The target was ribosomal RNA large subunit methyltransferase H.

Target sequence: MKIRLISIGRTEDDYIRIGAEHFIRQLRVYNPLEEIRIKGVKAGVREDVSKSLDLEGEKILKRLNPRDRVILLDRLGKGMTSEAFACFLDEALKAPVRSVSFVIGSAEGVSGSIRKRSDGILSLSKMTLTHELTRLLLLEQIYRGFTILRGKRYHR

Starting minibinder sequence: SVPEEARAAMDAADPPDFPFRYMTAVPVFHRHGILTQEEARELFRLILAGDLEGTRARFRRLEQ

The two are predicted to dock like this:
Amino acid sequence: MKIRLISIGRTEDDYIRIGAEHFIRQLRVYNPLEEIRIKGVKAGVREDVSKSLDLEGEKILKRLNPRDRVILLDRLGKGMTSEAFACFLDEALKAPVRSVSFVIGSAEGVSGSIRKRSDGILSLSKMTLTHELTRLLLLEQIYRGFTILRGKRYHR
Amino acid sequence: SVPEEARAAMDAADPPDFPFRYMTAVPVFHRHGILTQEEARELFRLILAGDLEGTRARFRRLEQ
């Protein structure tokens, strides 16, 4: 089973990118990870944001397989403890799915088509987080999940 | 002083607070000019190294 991370946009701060790379290296000891960065669709000053989101949604959908378990990151989603998230990862590793695909949209969110496709919606914080910070924090939580499953001292 | 937004982000972190809590706050401090880019990078280095006490000490100085 493969974990995939599909995100819209780029990391602007180098220390955030470096942190994400750190957790990618750490978690790859436990499980394969594919990262897919998709360029955001820029909306003009007077343009409808929903059209930009629909175009981004089409790009995301092209990267998804019908048998993928898709988890959307959204602050209004379900919160989990780190232990609950570790259990979620453990169940996903045992399930007959092609991959678990985490989706992080732009600052404006995602299209309705992505919400409809999603099998679950996960919240990392009730606060509004930038997409680059959401990406970093998700990677850290995935790594932490594996350390919990393997009884490593990282989680306290 | 530290913007209320950064403190609220640190307090709202739901998983165990290290390193999640501090990684949440650093970009906010950087955006508001409390940290330079190099200071943010050094603080992330402490966080990624798992240096909880060093990280806490640096955040206490920022709140002074």

Every structure and binding outcome here is a prediction drawn from a modelled interface, not a measurement.

The first trial made the substitution V26P in the binder's second helix, where the valine rested against target Y15. The modelled interaction became far weaker, and the starting sequence remained the working design. The variant could not be placed reliably on the target. Proline lacks the amide hydrogen that a helical hydrogen bond requires, so it probably distorted the helix.

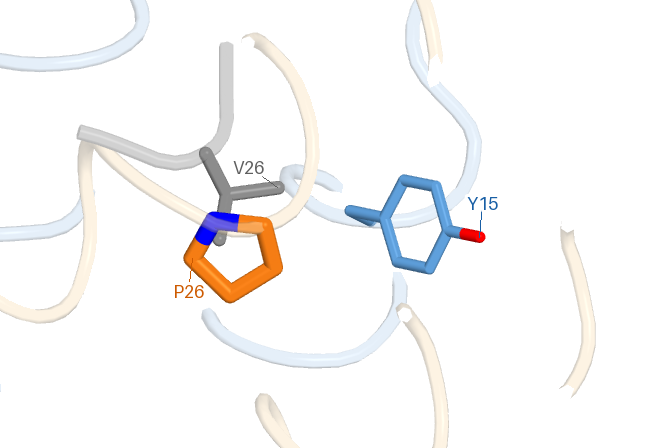
V26P beside target Y15, with the old side chain in gray, the new one in orange and the target in blue. Dashes in these pictures mark polar contacts in a single prediction; some don't hold up in repeat predictions, and the text doesn't count them.

Trial 2 tested F20L, also in the second helix, where the phenylalanine lay against target L124, L137 and Q141. This greatly weakened the modelled interaction. No dependable bound arrangement emerged. Leucine is hydrophobic too, but it may have lacked the reach and flat face needed to cover this patch.

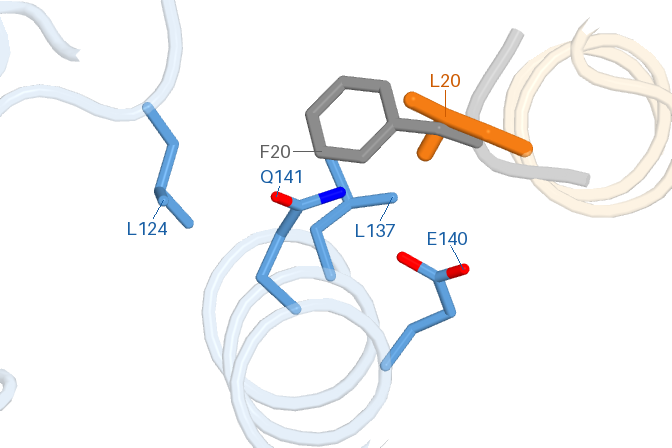
F20L with target L124, L137, E140 and Q141.

In trial 3, P16E altered the loop between the first two helices, at a proline that only grazed target S82. The modelled interaction grew stronger, and the variant became the working design. E16 lay against target R156, and binder R31 gained a salt bridge to target D13. Meanwhile, binder V26 left target Y15 and binder Q37 lost its hydrogen bond to target D14. An acidic side chain plausibly suited the nearby arginine, and removing proline may also have let the loop settle differently.

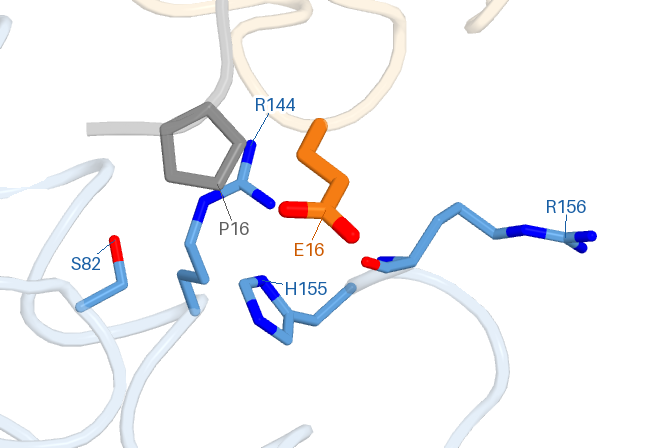
P16E with target S82, R144, H155 and R156.

Trial 4 introduced F44I in the third helix, whose phenylalanine touched target Y15 and L136. The result was a much weaker modelled interaction, with no trustworthy placement of the binder. Isoleucine is shorter and branches close to the backbone, so it probably could not span those residues as the ring had.

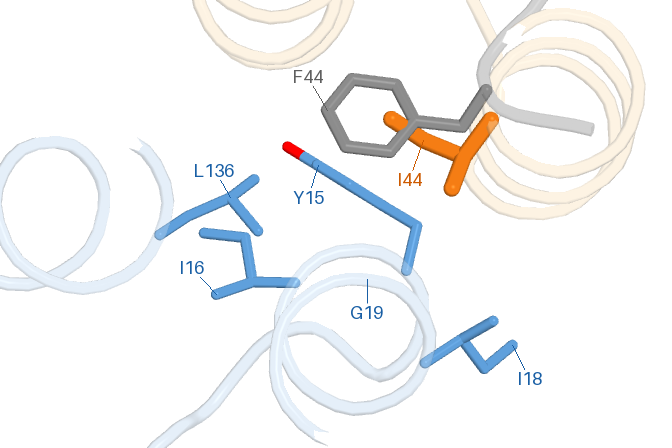
F44I with target Y15, I16, I18, G19 and L136.

Trial 5 combined M23S+F44M. Binder M23, in the second helix, contacted target F23, L136, L137 and E140, while binder F44 met target Y15 and L136. The modelled interaction weakened sharply, and the binding geometry became uncertain. A small polar serine would be expected to leave a hydrophobic surface uncovered, although this trial alone could not divide the loss between the substitutions.

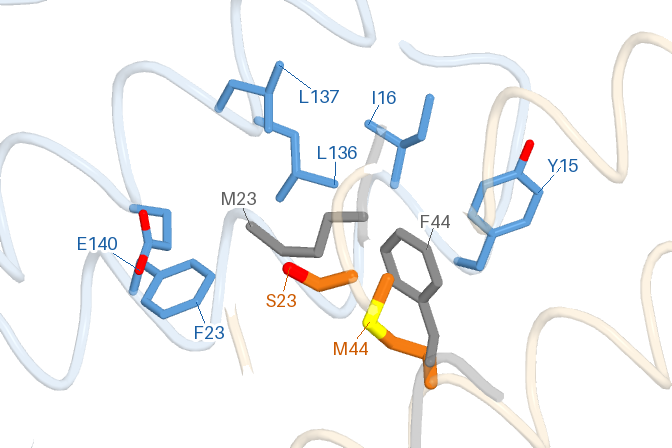
M23S+F44M with target Y15, I16, F23, L136, L137 and E140.

Trial 6 made D14T at a binder loop residue that had no persistent contact with the target. The modelled interaction strengthened, and D14T joined P16E in the working design. The threonine made no lasting contact either. Elsewhere, binder E5 and T24 came against target M127, while binder F18 lost its backbone hydrogen bond to target R144 and binder P19 left target E140. The effect was presumably indirect, perhaps through the shape or charge of the loop.

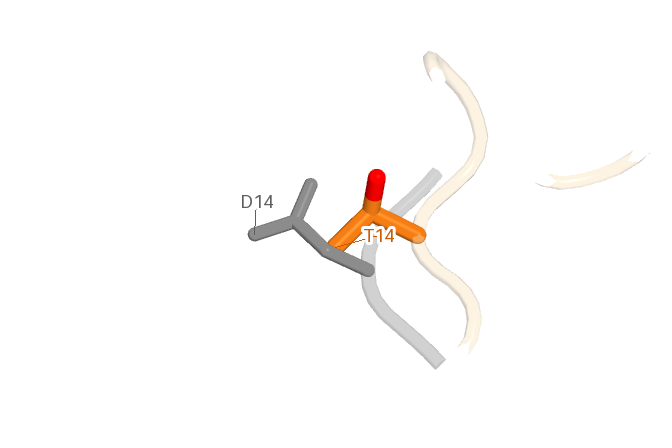
D14T, with no target residue near enough to be drawn.

In trial 7, F20L+M23L changed neighbouring turns of the second helix. Binder F20 had touched target L124, L137 and Q141, and binder M23 had touched target F23, L136, L137 and E140. A far weaker modelled interaction followed. L20 retained only target L137, and L23 only target F23 and L136. Binder E5 also left target M127, and binder R41 no longer lay against target D14. Both leucines seemed too short to cover the original surface.

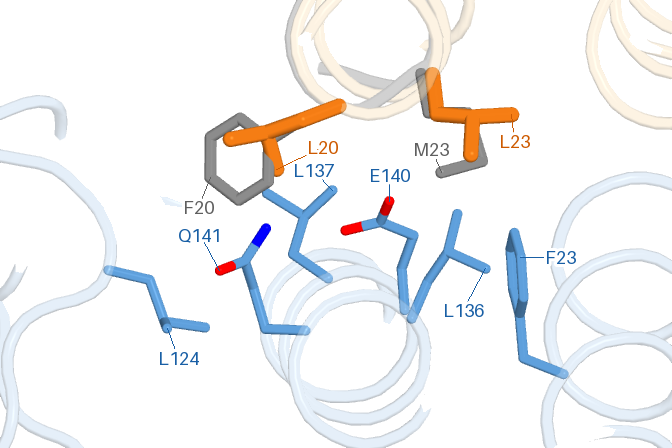
F20L+M23L with target F23, L124, L136, L137, E140 and Q141.

Trial 8 paired E16D+F20M. In the working design, loop residue E16 made a backbone hydrogen bond to target R144 and touched target R156, while F20 covered target L124, L137 and Q141. The modelled interaction got weaker. Yet both new residues kept those partners, and D16 added contact with target H155 and a hydrogen bond to the backbone of target R156. Binder E5 lost target M127. These contacts did not readily explain the decline, though flexible methionine may have fitted less snugly than a rigid ring.

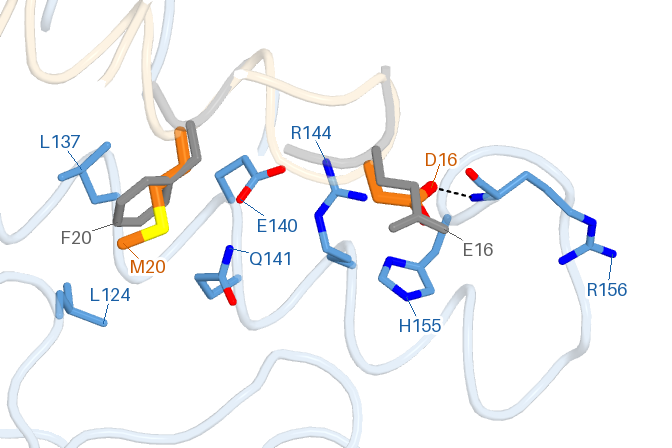
E16D+F20M with target L124, L137, E140, Q141, R144, H155 and R156.

Trial 9 tested E16D+F44L, changing the loop residue beside target R144 and R156 and the ring against target Y15 and L136. Together they made the modelled interaction much weaker. The binder had no well-defined position on the target. Since isoleucine had also fared poorly at position 44, loss of the ring was the likelier cause, but it was not isolated here.

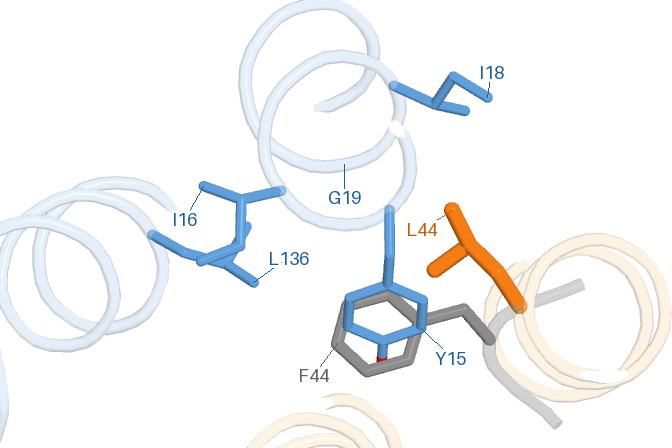
F44L with target Y15, I16, I18, G19 and L136.

Trial 10 brought together F20M+L48F. Binder F20 sat on target L124, L137 and Q141, and binder L48, in the third helix, on target G19, H22 and F23. The modelled interaction lost a great deal of strength. F48 kept the leucine's partners, but M20 no longer reached target L124. Binder T24 shifted from target M127 to L133, binder P27 left target L133, and binder E5 left target M127. The bulkier residue at 48 may have displaced the binder, although its effect could not be separated from that of F20M.

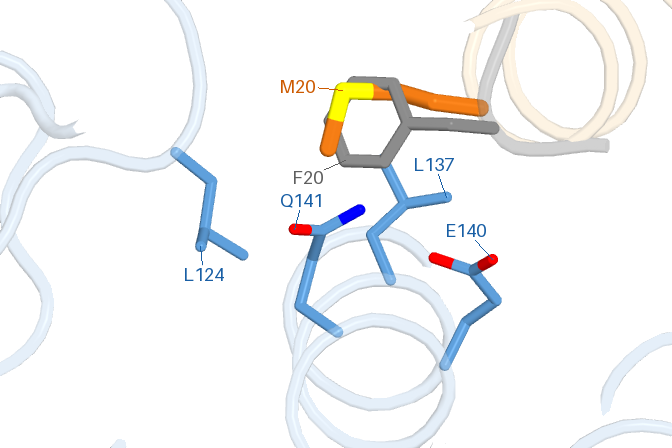
F20M with target L124, L137, E140 and Q141.

In trial 11, R41Q+L48V altered the third helix. Binder R41 lay along target D14 and Y15 and formed a salt bridge with that aspartate, while L48 touched target G19, H22 and F23. The modelled interaction came out far weaker. Q41 kept only target Y15, V48 lost target G19, and binder E5 parted from target M127. Neutral glutamine could not preserve the charge pair, and valine probably fell short of the surface beside the glycine. Either change could have contributed.

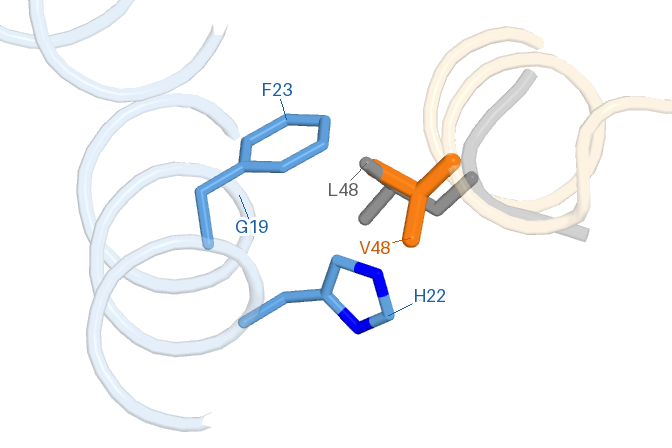
L48V with target G19, H22 and F23.

Trial 12 made H30M in the second helix, where the histidine both leaned on target Y15 and hydrogen-bonded to it. The substitution left the modelled interaction much weaker and the bound arrangement unresolved. Methionine offers nonpolar surface but is a poor hydrogen-bonding partner, which suggested that the polar ring had helped to locate the binder on this tyrosine.

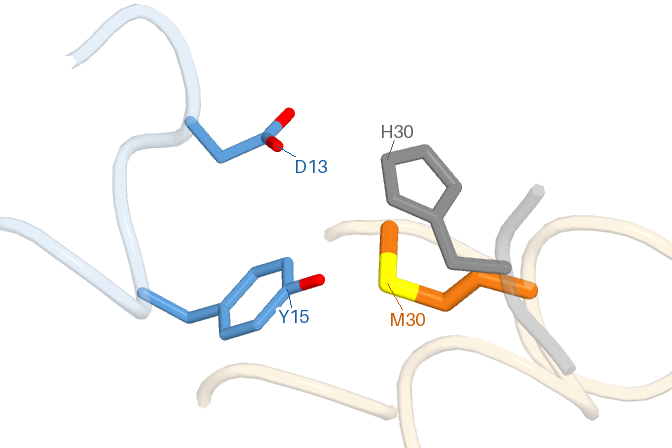
H30M with target D13 and Y15.

Trial 13 examined F44M alone, replacing the ring that contacted target Y15 and L136. The modelled interaction weakened. M44 held on to Y15 but lost L136. Binder V26 now touched target Y15, and binder R41 and L48 reached target I18, whereas binder E5 and T24 left target M127 and binder E16 left target R156. The loss was milder than with isoleucine, perhaps because a long, unbranched chain could partly stand in for the ring. It also hinted that M23S had added to the large loss in trial 5, although the working design had changed since then.

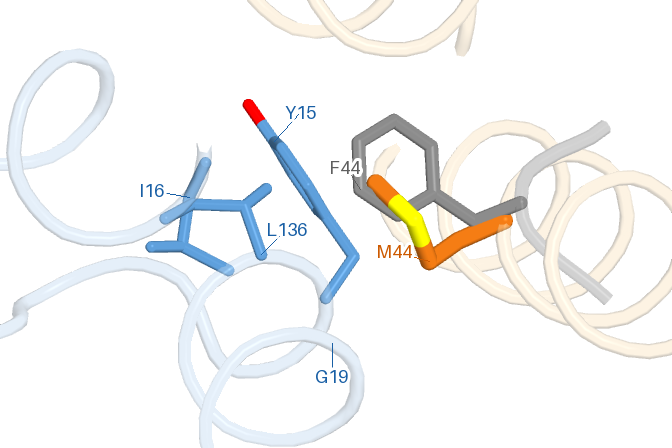
F44M with target Y15, I16, G19 and L136.

In trial 14, F44W put tryptophan at the same site against target Y15 and L136. The modelled interaction was far weaker than that of the working design, and no reliable complex was predicted. Aromatic character alone was apparently insufficient, with the fused rings probably too large for the available space.

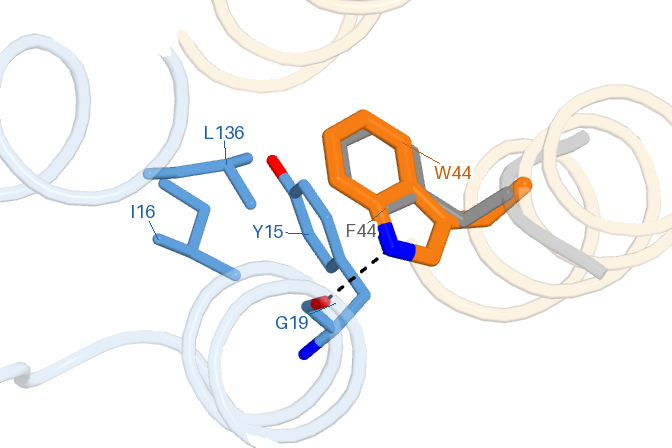
F44W with target Y15, I16, G19 and L136.

Trial 15 introduced R21N+T24I in the second helix. Binder R21 had no consistent partner on the target, and T24 touched target M127. The pair gave a stronger modelled interaction, and both were carried into the working design. N21 also lacked a regular partner, while I24 kept target M127 and extended to target L137. Binder F18 regained its backbone hydrogen bond to target R144, and binder R41 lay less closely against target D14 but kept the salt bridge. Exchanging a hydroxyl for more hydrocarbon plausibly suited this nonpolar patch, though neither substitution was tested alone.

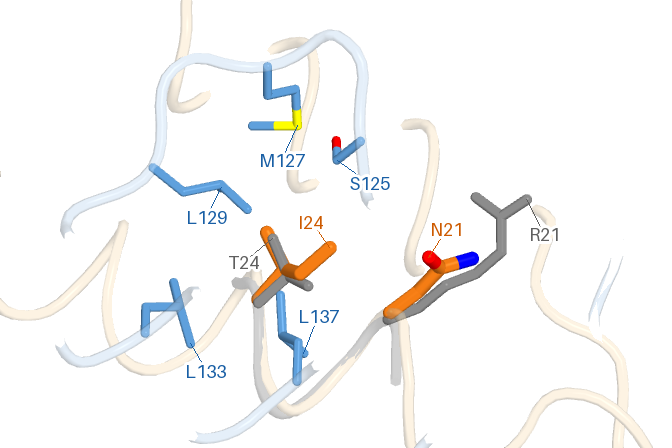
R21N+T24I with target S125, M127, L129, L133 and L137.

Trial 16 tested F44V at the third-helix contact with target Y15 and L136. The strength of the modelled interaction fell steeply. The variant found no convincing position on the target. Like isoleucine, valine branches near the backbone, and being smaller still, it probably left much of the ring's space empty.

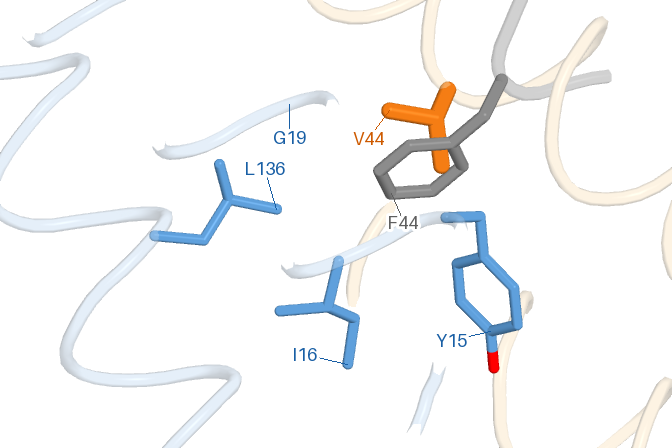
F44V with target Y15, I16, G19 and L136.

In trial 17, F44Y added a hydroxyl to the ring lying against target Y15 and L136. The modelled interaction was essentially unchanged, and the working design kept phenylalanine. Y44 touched the same target residues. Taken with the other variants, this suggested that the site favored a single six-membered aromatic ring and could accommodate the hydroxyl without gaining from it.

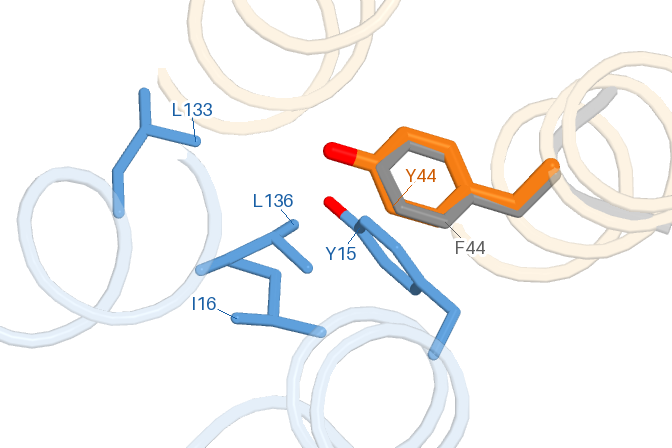
F44Y with target Y15, I16, L133 and L136.

Trial 18 combined E5V+F44V. Binder E5, in the first helix, touched target M127, and F44 bridged target Y15 and L136. The modelled interaction became much weaker, with no dependable binding geometry. F44V alone had already caused a large loss, so the trial showed only that E5V did not rescue it.

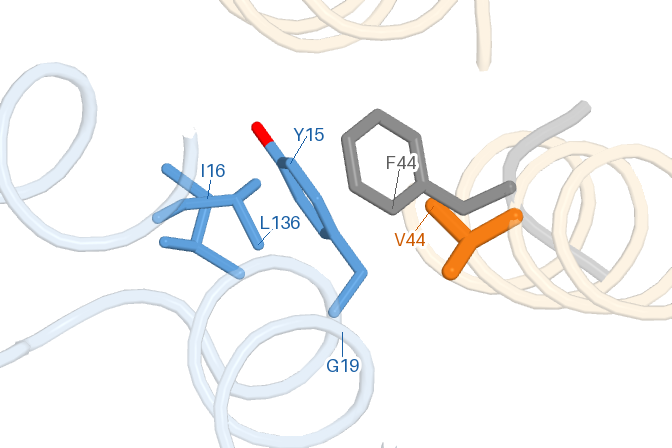
F44V with target Y15, I16, G19 and L136 nearby.

The best design overall was the working design from trial 15, carrying D14T+P16E+R21N+T24I. Its modelled interaction was far stronger than that of the starting sequence, and its interface was predicted with confidence.

Final sequence: SVPEEARAAMDAATPEDFPFNYMIAVPVFHRHGILTQEEARELFRLILAGDLEGTRARFRRLEQ

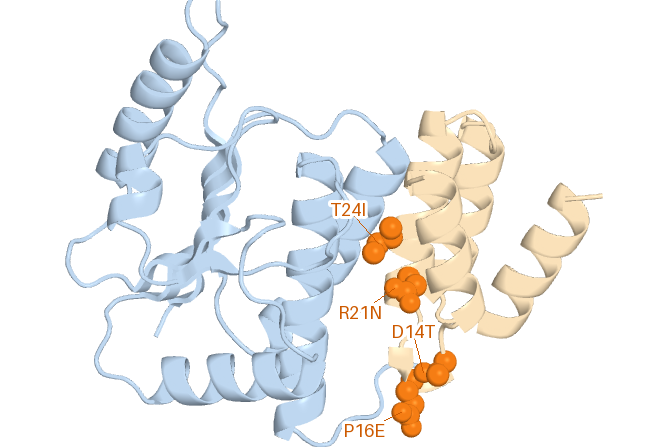
The whole final complex, with the target in pale blue, the binder in pale orange and the side chains that differ from the start as orange spheres.

The predictions favored a binder whose second and third helices presented closely fitted hydrophobic side chains. On the second helix, this meant phenylalanine at 20 against target L124, L137 and Q141, and a long methionine at 23 across target F23, L136, L137 and E140. Isoleucine at 24, which arrived together with N21, reached target M127 and L137. On the third helix, it meant phenylalanine or tyrosine at 44 against target Y15 and L136, and leucine at 48 over target I18, G19, H22 and F23.

Around this core, the predictions favored a hydrogen-bonding histidine at 30 for target Y15, arginine at 41 for target D14, and a loop carrying threonine at 14 and glutamate at 16, the latter with a backbone hydrogen bond to target R144. The evidence for binder positions 23, 24, 41 and 48 came only from paired substitutions and was correspondingly less certain. The changes to avoid were proline at 26, loss of the polar ring at 30, leucine in place of the ring at 20, and either an aliphatic side chain or tryptophan at 44. On this surface, predicted binding appeared to depend on the shape and reach of a side chain as well as its hydrophobicity.